# Design review: a nanobody against a putative pterin-4-alpha-carbinolamine dehydratase

Target, from Stutzerimonas stutzeri: MTALAQAQCEACRADAPKVSDEELAELIREIPDWNIEVRGDHMELERVFLFRNFRHALAFTNAVGAIAEEVGHHPALLTEWGKVTVTWWSHEMRGLHRNDFIMAARTDQLAASAEGRK

Starting nanobody: QVQLQESGGGLVQPGGSLRLSCAASGFTVSSSLMSWVRQAPGEGREWVSVITKKENKVYYVDSVKGRFTIARDNVKNTLYLLMDSLKSDDTAVYYCAKFELLEDGGVTLYWGQGTQVTVSS

A model of the two together, with the target as the first chain:
Amino acid sequence: MTALAQAQCEACRADAPKVSDEELAELIREIPDWNIEVRGDHMELERVFLFRNFRHALAFTNAVGAIAEEVGHHPALLTEWGKVTVTWWSHEMRGLHRNDFIMAARTDQLAASAEGRK
Amino acid sequence: QVQLQESGGGLVQPGGSLRLSCAASGFTVSSSLMSWVRQAPGEGREWVSVITKKENKVYYVDSVKGRFTIARDNVKNTLYLLMDSLKSDDTAVYYCAKFELLEDGGVTLYWGQGTQVTVSS
């Protein structure tokens, strides 16, 4: 379990403490398998997870949804047969927030123990 | 205005070497958190390396450790990626990126246009 996955998720608000350059570099190190996507003027962290079938993909989707509800920070989830695309971004901000990196790391942790991964 | 211009890509054989350059204007490279990012065909942009402005700490993704070196030249205001022992898996468009901390607490990146690196025999 990575240190980032254990980190406390902060509120995604304009008054949240800014990330330092040093902290940002560490956050990036912890999630190397996530891609950076730019859509319009928003930045997103995105990863595709592959599964044996739809049932396992849906179960993973629900597990990610559950951790999202616990912390109050929500991703986009696209579930297809054998495939889940998870996208984290911060609705109230342009760009990425520390919480996006934390939730990406927690998503990786869920995936490591998920049934039916390919 | 922030501008980044990558160059130095090309076609190289496996085991070969290249030096990528990123000429910067509108900001000072030595005072910025900088990164190299790459995008292979049909894939998203993955992190390659990050260099911090303070203390000059450097991070590499595992697949390039020991083979790639990120560096900067303060006189030329230029970021470099020195690539040795190139493999076919290194084939990608390489982008120079500058981080910007936004007023709302978010983080965004400015990108260059990219430079193509192709590793094939």

The site combined a target helix bearing acidic D21 and E22 and nonpolar L24, A25 and I28, strands bearing I36, V38 and M43, and loops around K18 and L96. The starting binder met the helix with its CDRs and the strands with framework residues and CDR3. Numbering is sequential along each chain and follows no antibody scheme.

All structures and binding outcomes here were computed by a predictive model, not measured.

## S32->A

The CDR1 edit S32->A left predicted affinity about the same. Neither side chain made a lasting contact with the target, so the hydroxyl probably contributed little. The starting design remained the baseline.

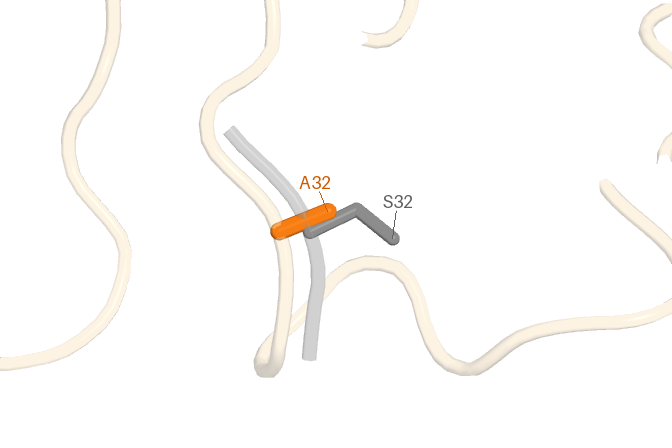
S32->A, with no target residue near enough to draw; close-ups show the old side chain in gray, the new in orange and target residues in blue. These views use one predicted model apiece and draw its polar contacts as dashes; a bond that most other predictions lack is treated as absent in the text.

## Y59->N + L102->V

With Y59->N + L102->V, predicted affinity decreased, and both edits were dropped. Y59 in CDR2 had rested against target A25, E26 and R29 and hydrogen-bonded to E26, while L102 in CDR3 had met target R94. The model could not place this candidate reliably. Shorter side chains may have fallen short of those partners, but neither edit was isolated.

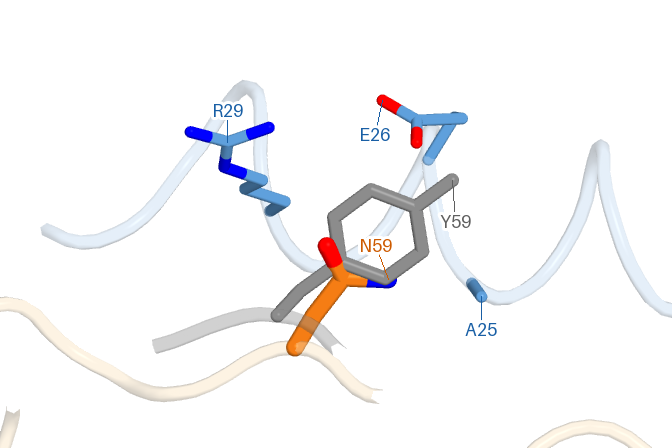
Y59->N beside target A25, E26 and R29.

## V107->I

V107->I increased predicted affinity and was carried forward. The CDR3 valine had touched target L24 and formed a backbone hydrogen bond with target L96. Isoleucine kept both and added packing against target V19 and L96. Its extra carbon probably filled this nonpolar hollow better, while retaining the beta branching that suits an extended backbone.

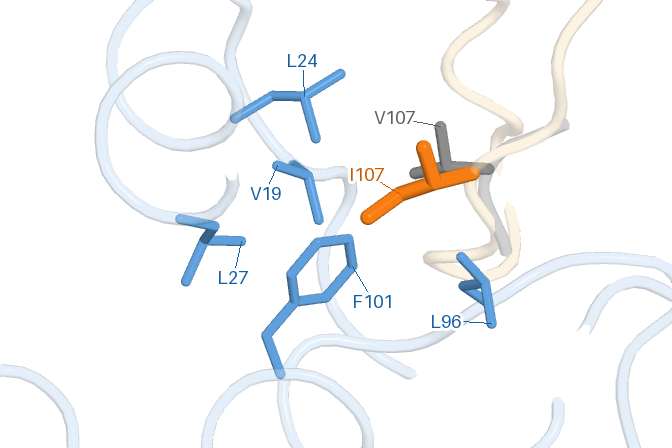
V107->I among target V19, L24, L27, L96 and F101.

## F99->L

By the model, F99->L was about as likely to bind as the baseline, and it was not kept. The CDR3 ring had spanned target L24 and I28, whereas leucine reached only L24. New contacts elsewhere may have compensated: binder D104 met target M93 and H97, and binder I107 also reached H97.

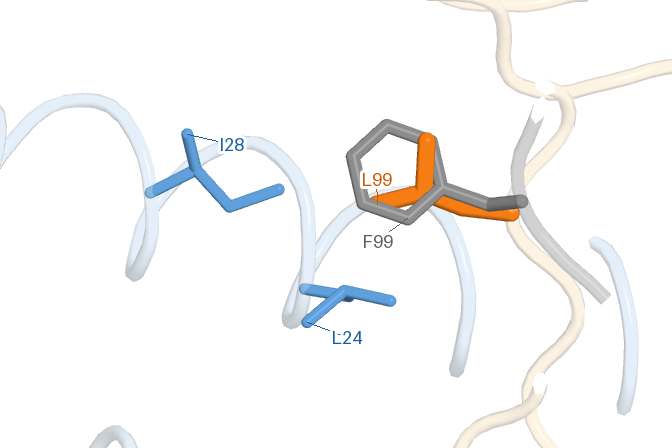
F99->L beside target L24 and I28.

## G105->R

G105->R made binding less likely in the model and was discarded. This CDR3 glycine had grazed two target loops, at A16 through V19 and at M93, L96 and H97. With arginine, no dependable binding arrangement emerged, suggesting little room for a long side chain between them.

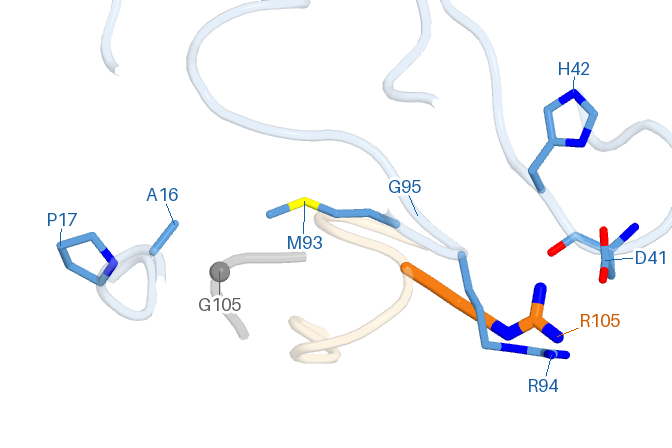
G105->R laid onto the baseline pose, near target A16, P17, D41, H42 and M93 through G95.

## K53->R + K54->P

Predicted affinity increased with K53->R + K54->P, and this CDR2 pair entered the baseline. Arginine preserved the salt bridge that K53 had made with target D21. K54 had only brushed target E22, and proline made no stable contact, but binder K57 gained a salt bridge to E22. Proline may have stiffened the loop in a shape suited to the acidic end of the helix, although the two edits' contributions could not be separated.

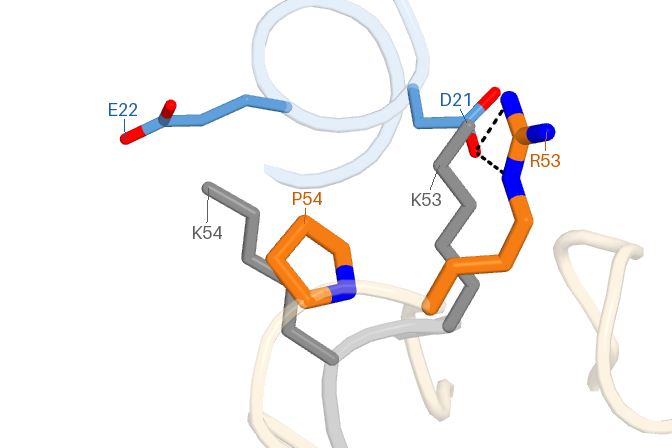
K53->R + K54->P beside target D21 and E22.

## R53->Q

R53->Q decreased predicted affinity, so arginine stayed. The salt bridge to target D21 disappeared, and the binder took a different pose, with glutamine against target A25. Glutamine is polar but neutral, suggesting that positive charge had helped position CDR2.

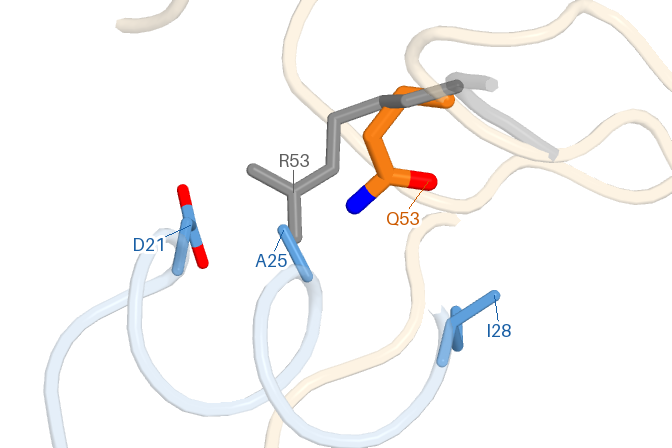
R53->Q near target D21, A25 and I28, with the old binder laid onto the new pose.

## D104->L

Predicted affinity held about level with D104->L, which was not adopted. The CDR3 aspartate had skimmed target R13, A14, A16 and M93. Leucine lay against target D15, with a backbone hydrogen bond to H97. Binder G105 also gained a backbone bond to target R98, but binder K57 lost its bridge to E22, so gains and losses may have cancelled.

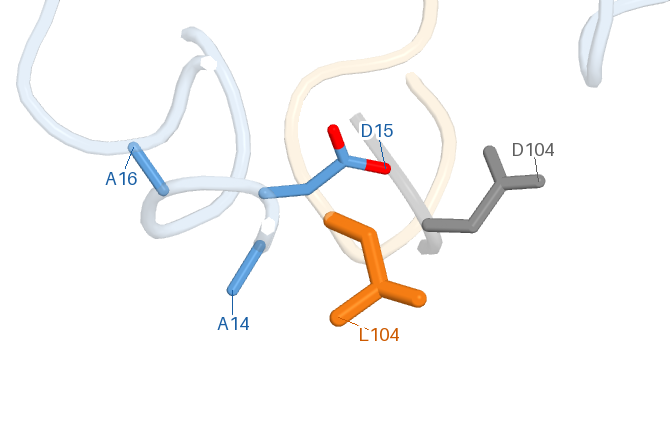
D104->L beside target A14, D15 and A16.

## L109->V

The L109->V candidate was less likely to bind, by the model, and was set aside. Leucine in CDR3 had contacted both I36 and M43 on the target strands, while valine kept only M43. Losing nonpolar contact with nothing gained elsewhere may explain the decrease.

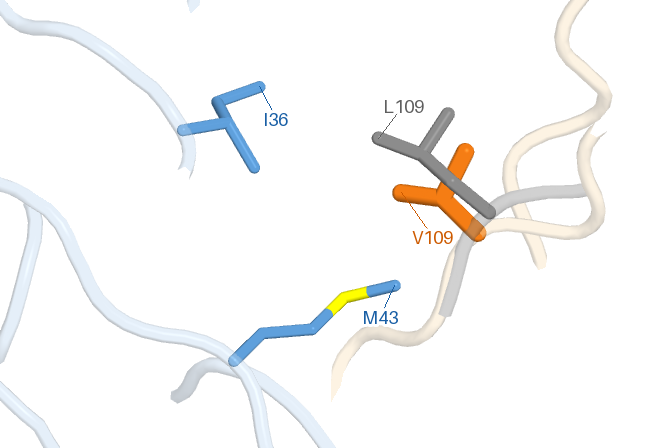
L109->V beside target I36 and M43.

## G105->D

G105->D lowered predicted affinity, and glycine was retained. In place of glycine's light loop contacts, aspartate formed a salt bridge with target K18. However, binder E103 exchanged its own bridge to K18 for a backbone hydrogen bond, binder L101 came away from K18, and binder I107 lost target V19. The new charge pair apparently displaced more than it supplied.

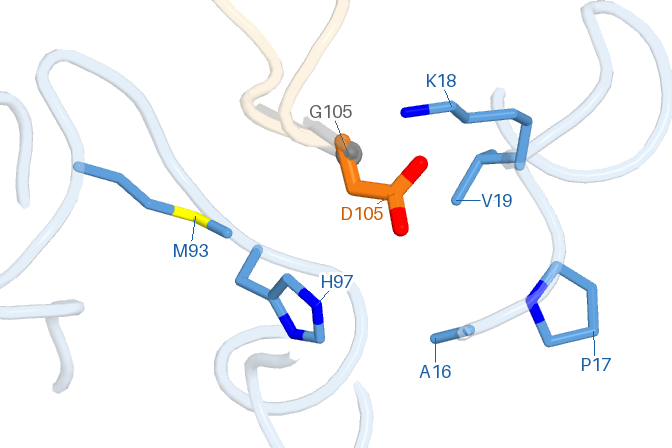
G105->D among target A16 through V19, M93 and H97.

## L102->M

L102->M made little difference to predicted affinity and was not kept. Both residues only grazed target K18, so this CDR3 position seemed peripheral in this baseline. Elsewhere, gains such as binder W47 against target F101 came with loss of the bridge from binder K57 to target E22.

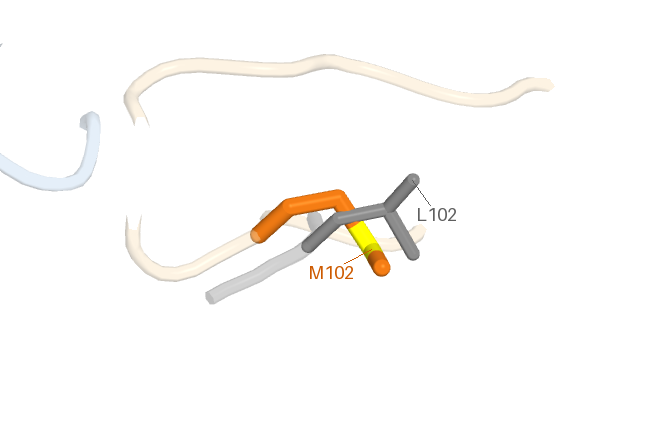
L102->M, with no target residue close enough to draw.

## G105->K

Predicted affinity fell sharply with G105->K, which was rejected. Where glycine had fitted between the target loops, lysine left the model without a reliable pose. With arginine and aspartate also unfavorable, the likely problem was accommodating a side chain of either charge. Small neutral replacements were not tested.

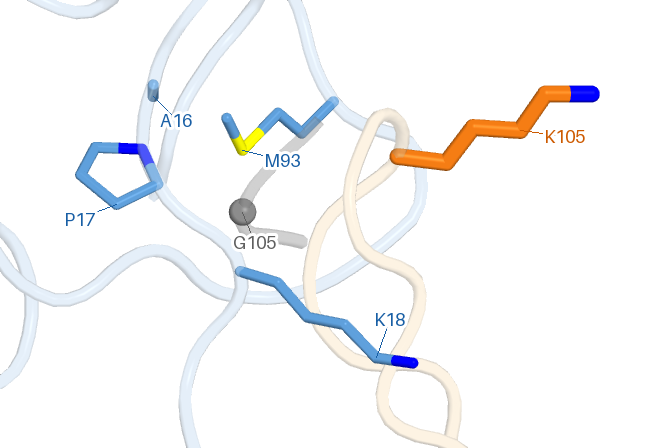
G105->K laid onto the baseline pose, near target A16, P17, K18 and M93.

## R53->Y

R53->Y made the nanobody far less likely to bind, by the model, and was dropped. Tyrosine hydrogen-bonded to the backbone of target D21 and touched A25, but the salt bridge was gone and the pose changed. As with glutamine, neutral contacts seemed unable to replace the charge pair.

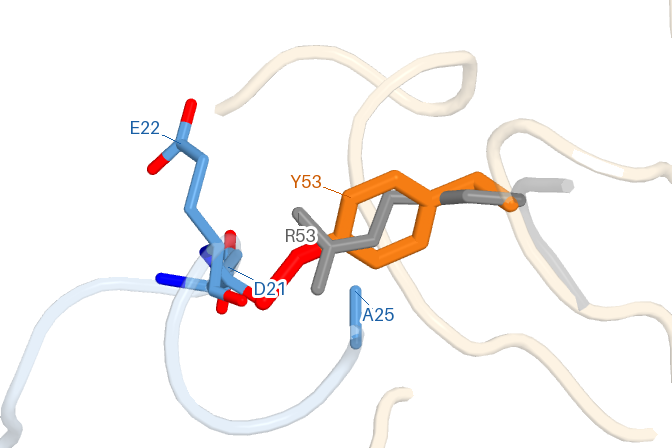
R53->Y near target D21, E22 and A25, with the old binder laid onto the new pose.

## I107->Q

A large decrease in predicted affinity followed I107->Q, so isoleucine stayed. It had nestled among target V19, L24 and L96, whereas the glutamine candidate could not be placed with confidence. Burying an amide among hydrocarbon side chains would probably leave its hydrogen-bonding groups unsatisfied.

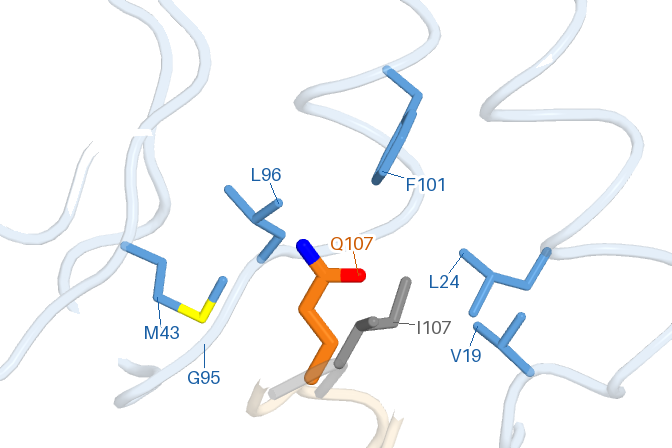
I107->Q laid onto the baseline pose, among target V19, L24, M43, G95, L96 and F101.

## G106->I + L109->Q

G106->I + L109->Q greatly decreased predicted affinity, and neither edit was kept. Binder G106 had lightly touched target M93 and L96, and binder L109 had covered target I36 and M43. The candidate had no trustworthy pose. Crowding at 106, polarity at 109 or both could have been responsible.

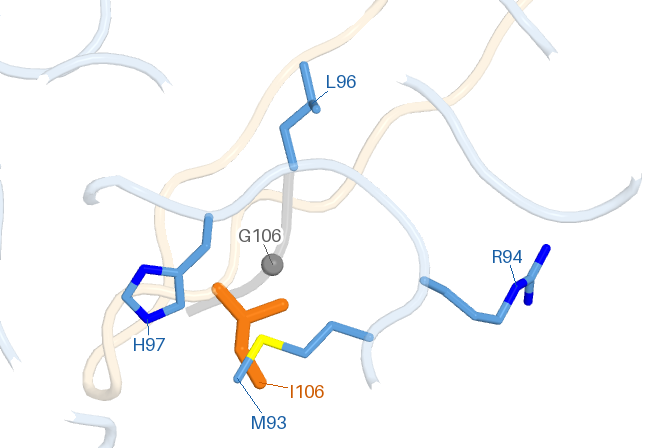
G106->I beside target M93, R94, L96 and H97.

## L109->A

L109->A made binding more likely, by the model, and joined the baseline. Like valine, alanine kept target M43 and lost I36. This time, however, framework R45 gained packing against target I36 and V38, and framework W47 reached target L45. Binder L33 lost target L24, and binder V50 and F99 lost I28.

Alanine may have been small enough to let the framework settle toward the strands, a compensation that valine did not bring. Size alone gave no smooth trend.

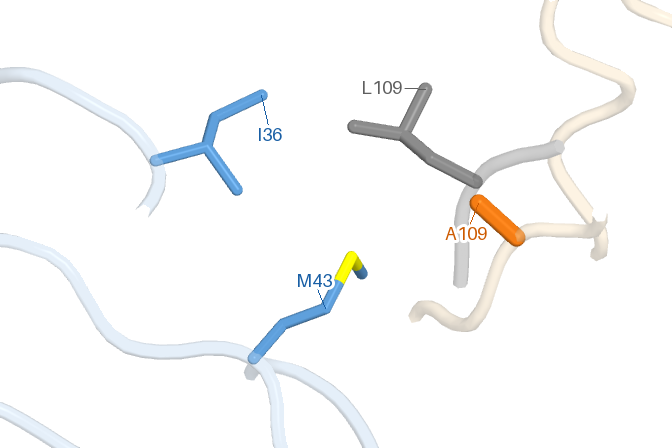
L109->A beside target I36 and M43.

## L101->Y + A109->Y

With L101->Y + A109->Y, predicted affinity dropped steeply, and the baseline stood. Binder L101 had lain along target K18 through D21. Its replacement kept much of that contact and added hydrogen bonds to V19, S20 and D21. Binder Y109 met target I36 instead of M43, while framework R45 lost its packing against I36 and V38, and framework W47 lost I36. Bulk at 109 may have pushed the framework away, though neither edit was tested alone.

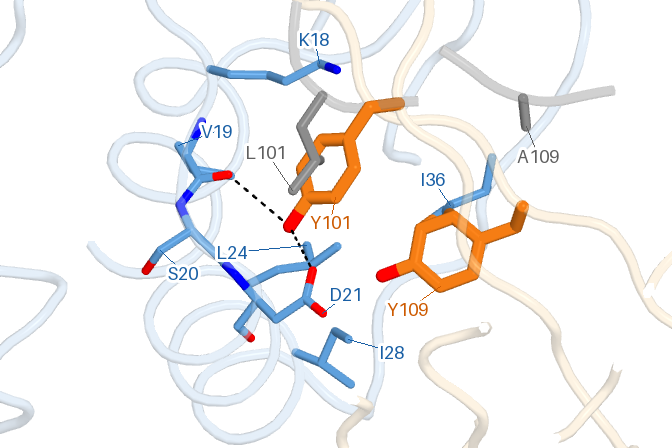
L101->Y + A109->Y with target K18 through D21, L24, I28 and I36.

## L33->Y

The model found L33->Y far less likely to bind, and leucine was retained. This CDR1 residue had touched only target D21, while tyrosine also reached L24, A25 and I28. Meanwhile, binder W47 lost target L45 and F101, and binder T52 lost D21. The larger ring may have propped the binder against the helix at the framework's expense.

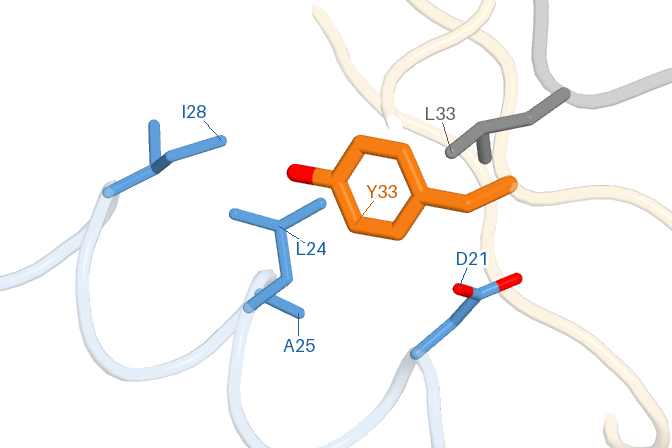
L33->Y beside target D21, L24, A25 and I28.

## L33->I + T108->P

L33->I + T108->P sharply decreased predicted affinity and was discarded. Isoleucine added target L24 and A25 to the D21 contact. T108 in CDR3 had brushed target M43, R94 and G95, whereas proline held no lasting contact. Binder W47 again lost target L45, and binder E55 approached the like-charged target E22. Proline might also have strained the backbone beside binder I107, but the cause could not be assigned to either edit.

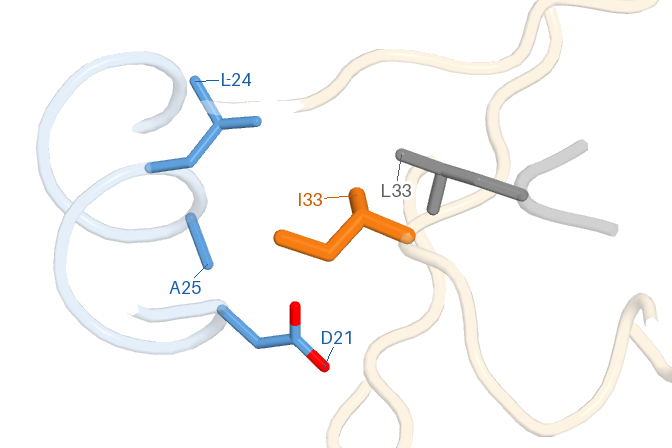
L33->I beside target D21, L24 and A25.

## Final design: K53->R + K54->P + V107->I + L109->A

The best design overall was the L109->A candidate: QVQLQESGGGLVQPGGSLRLSCAASGFTVSSSLMSWVRQAPGEGREWVSVITRPENKVYYVDSVKGRFTIARDNVKNTLYLLMDSLKSDDTAVYYCAKFELLEDGGITAYWGQGTQVTVSS

Its predicted affinity was far higher than the starting design's, and its interface was modelled with confidence.

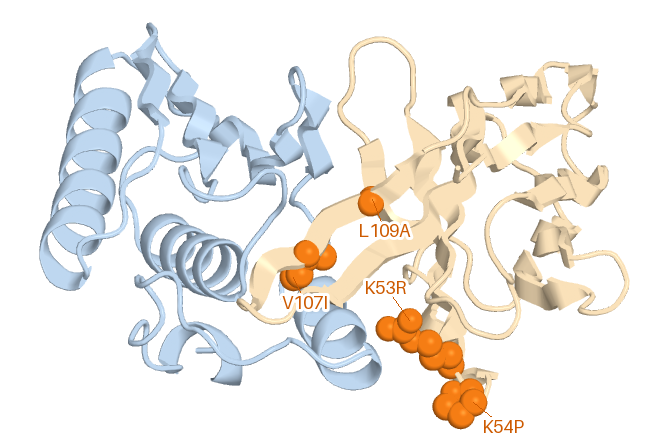
The final complex, with the target in pale blue, the binder in pale orange and side chains that differ from the start as orange spheres.

## What this target wants from a binder

The predictions favored a nonpolar core flanked by charge pairs. Binder position 107 did best with isoleucine, packed among target V19, L24, L96 and F101 and backbone-bonded to L96. Position 53 favored a positive side chain facing target D21, with arginine retained alongside proline at 54. Binder L101 lay along target K18 through D21, and binder E103 paired with K18.

On the target strands, framework V37, R45, W47 and W111 gathered around target I36, with R45 also bonding to its backbone. These residues were never edited, but alanine at binder position 109 appeared to suit their fit best.

The predictions disfavored replacing binder G105 with charged residues, removing the charge at 53, making 107 polar and putting tyrosine at 33. Bulk at 106, proline at 108 and tyrosine at 101 or 109 were suspect only from paired edits. The single edits at 32, 99, 102 and 104 changed little. Extra contacts at an edited residue were a poor guide when they came at the expense of the K18 contacts or the framework's packing.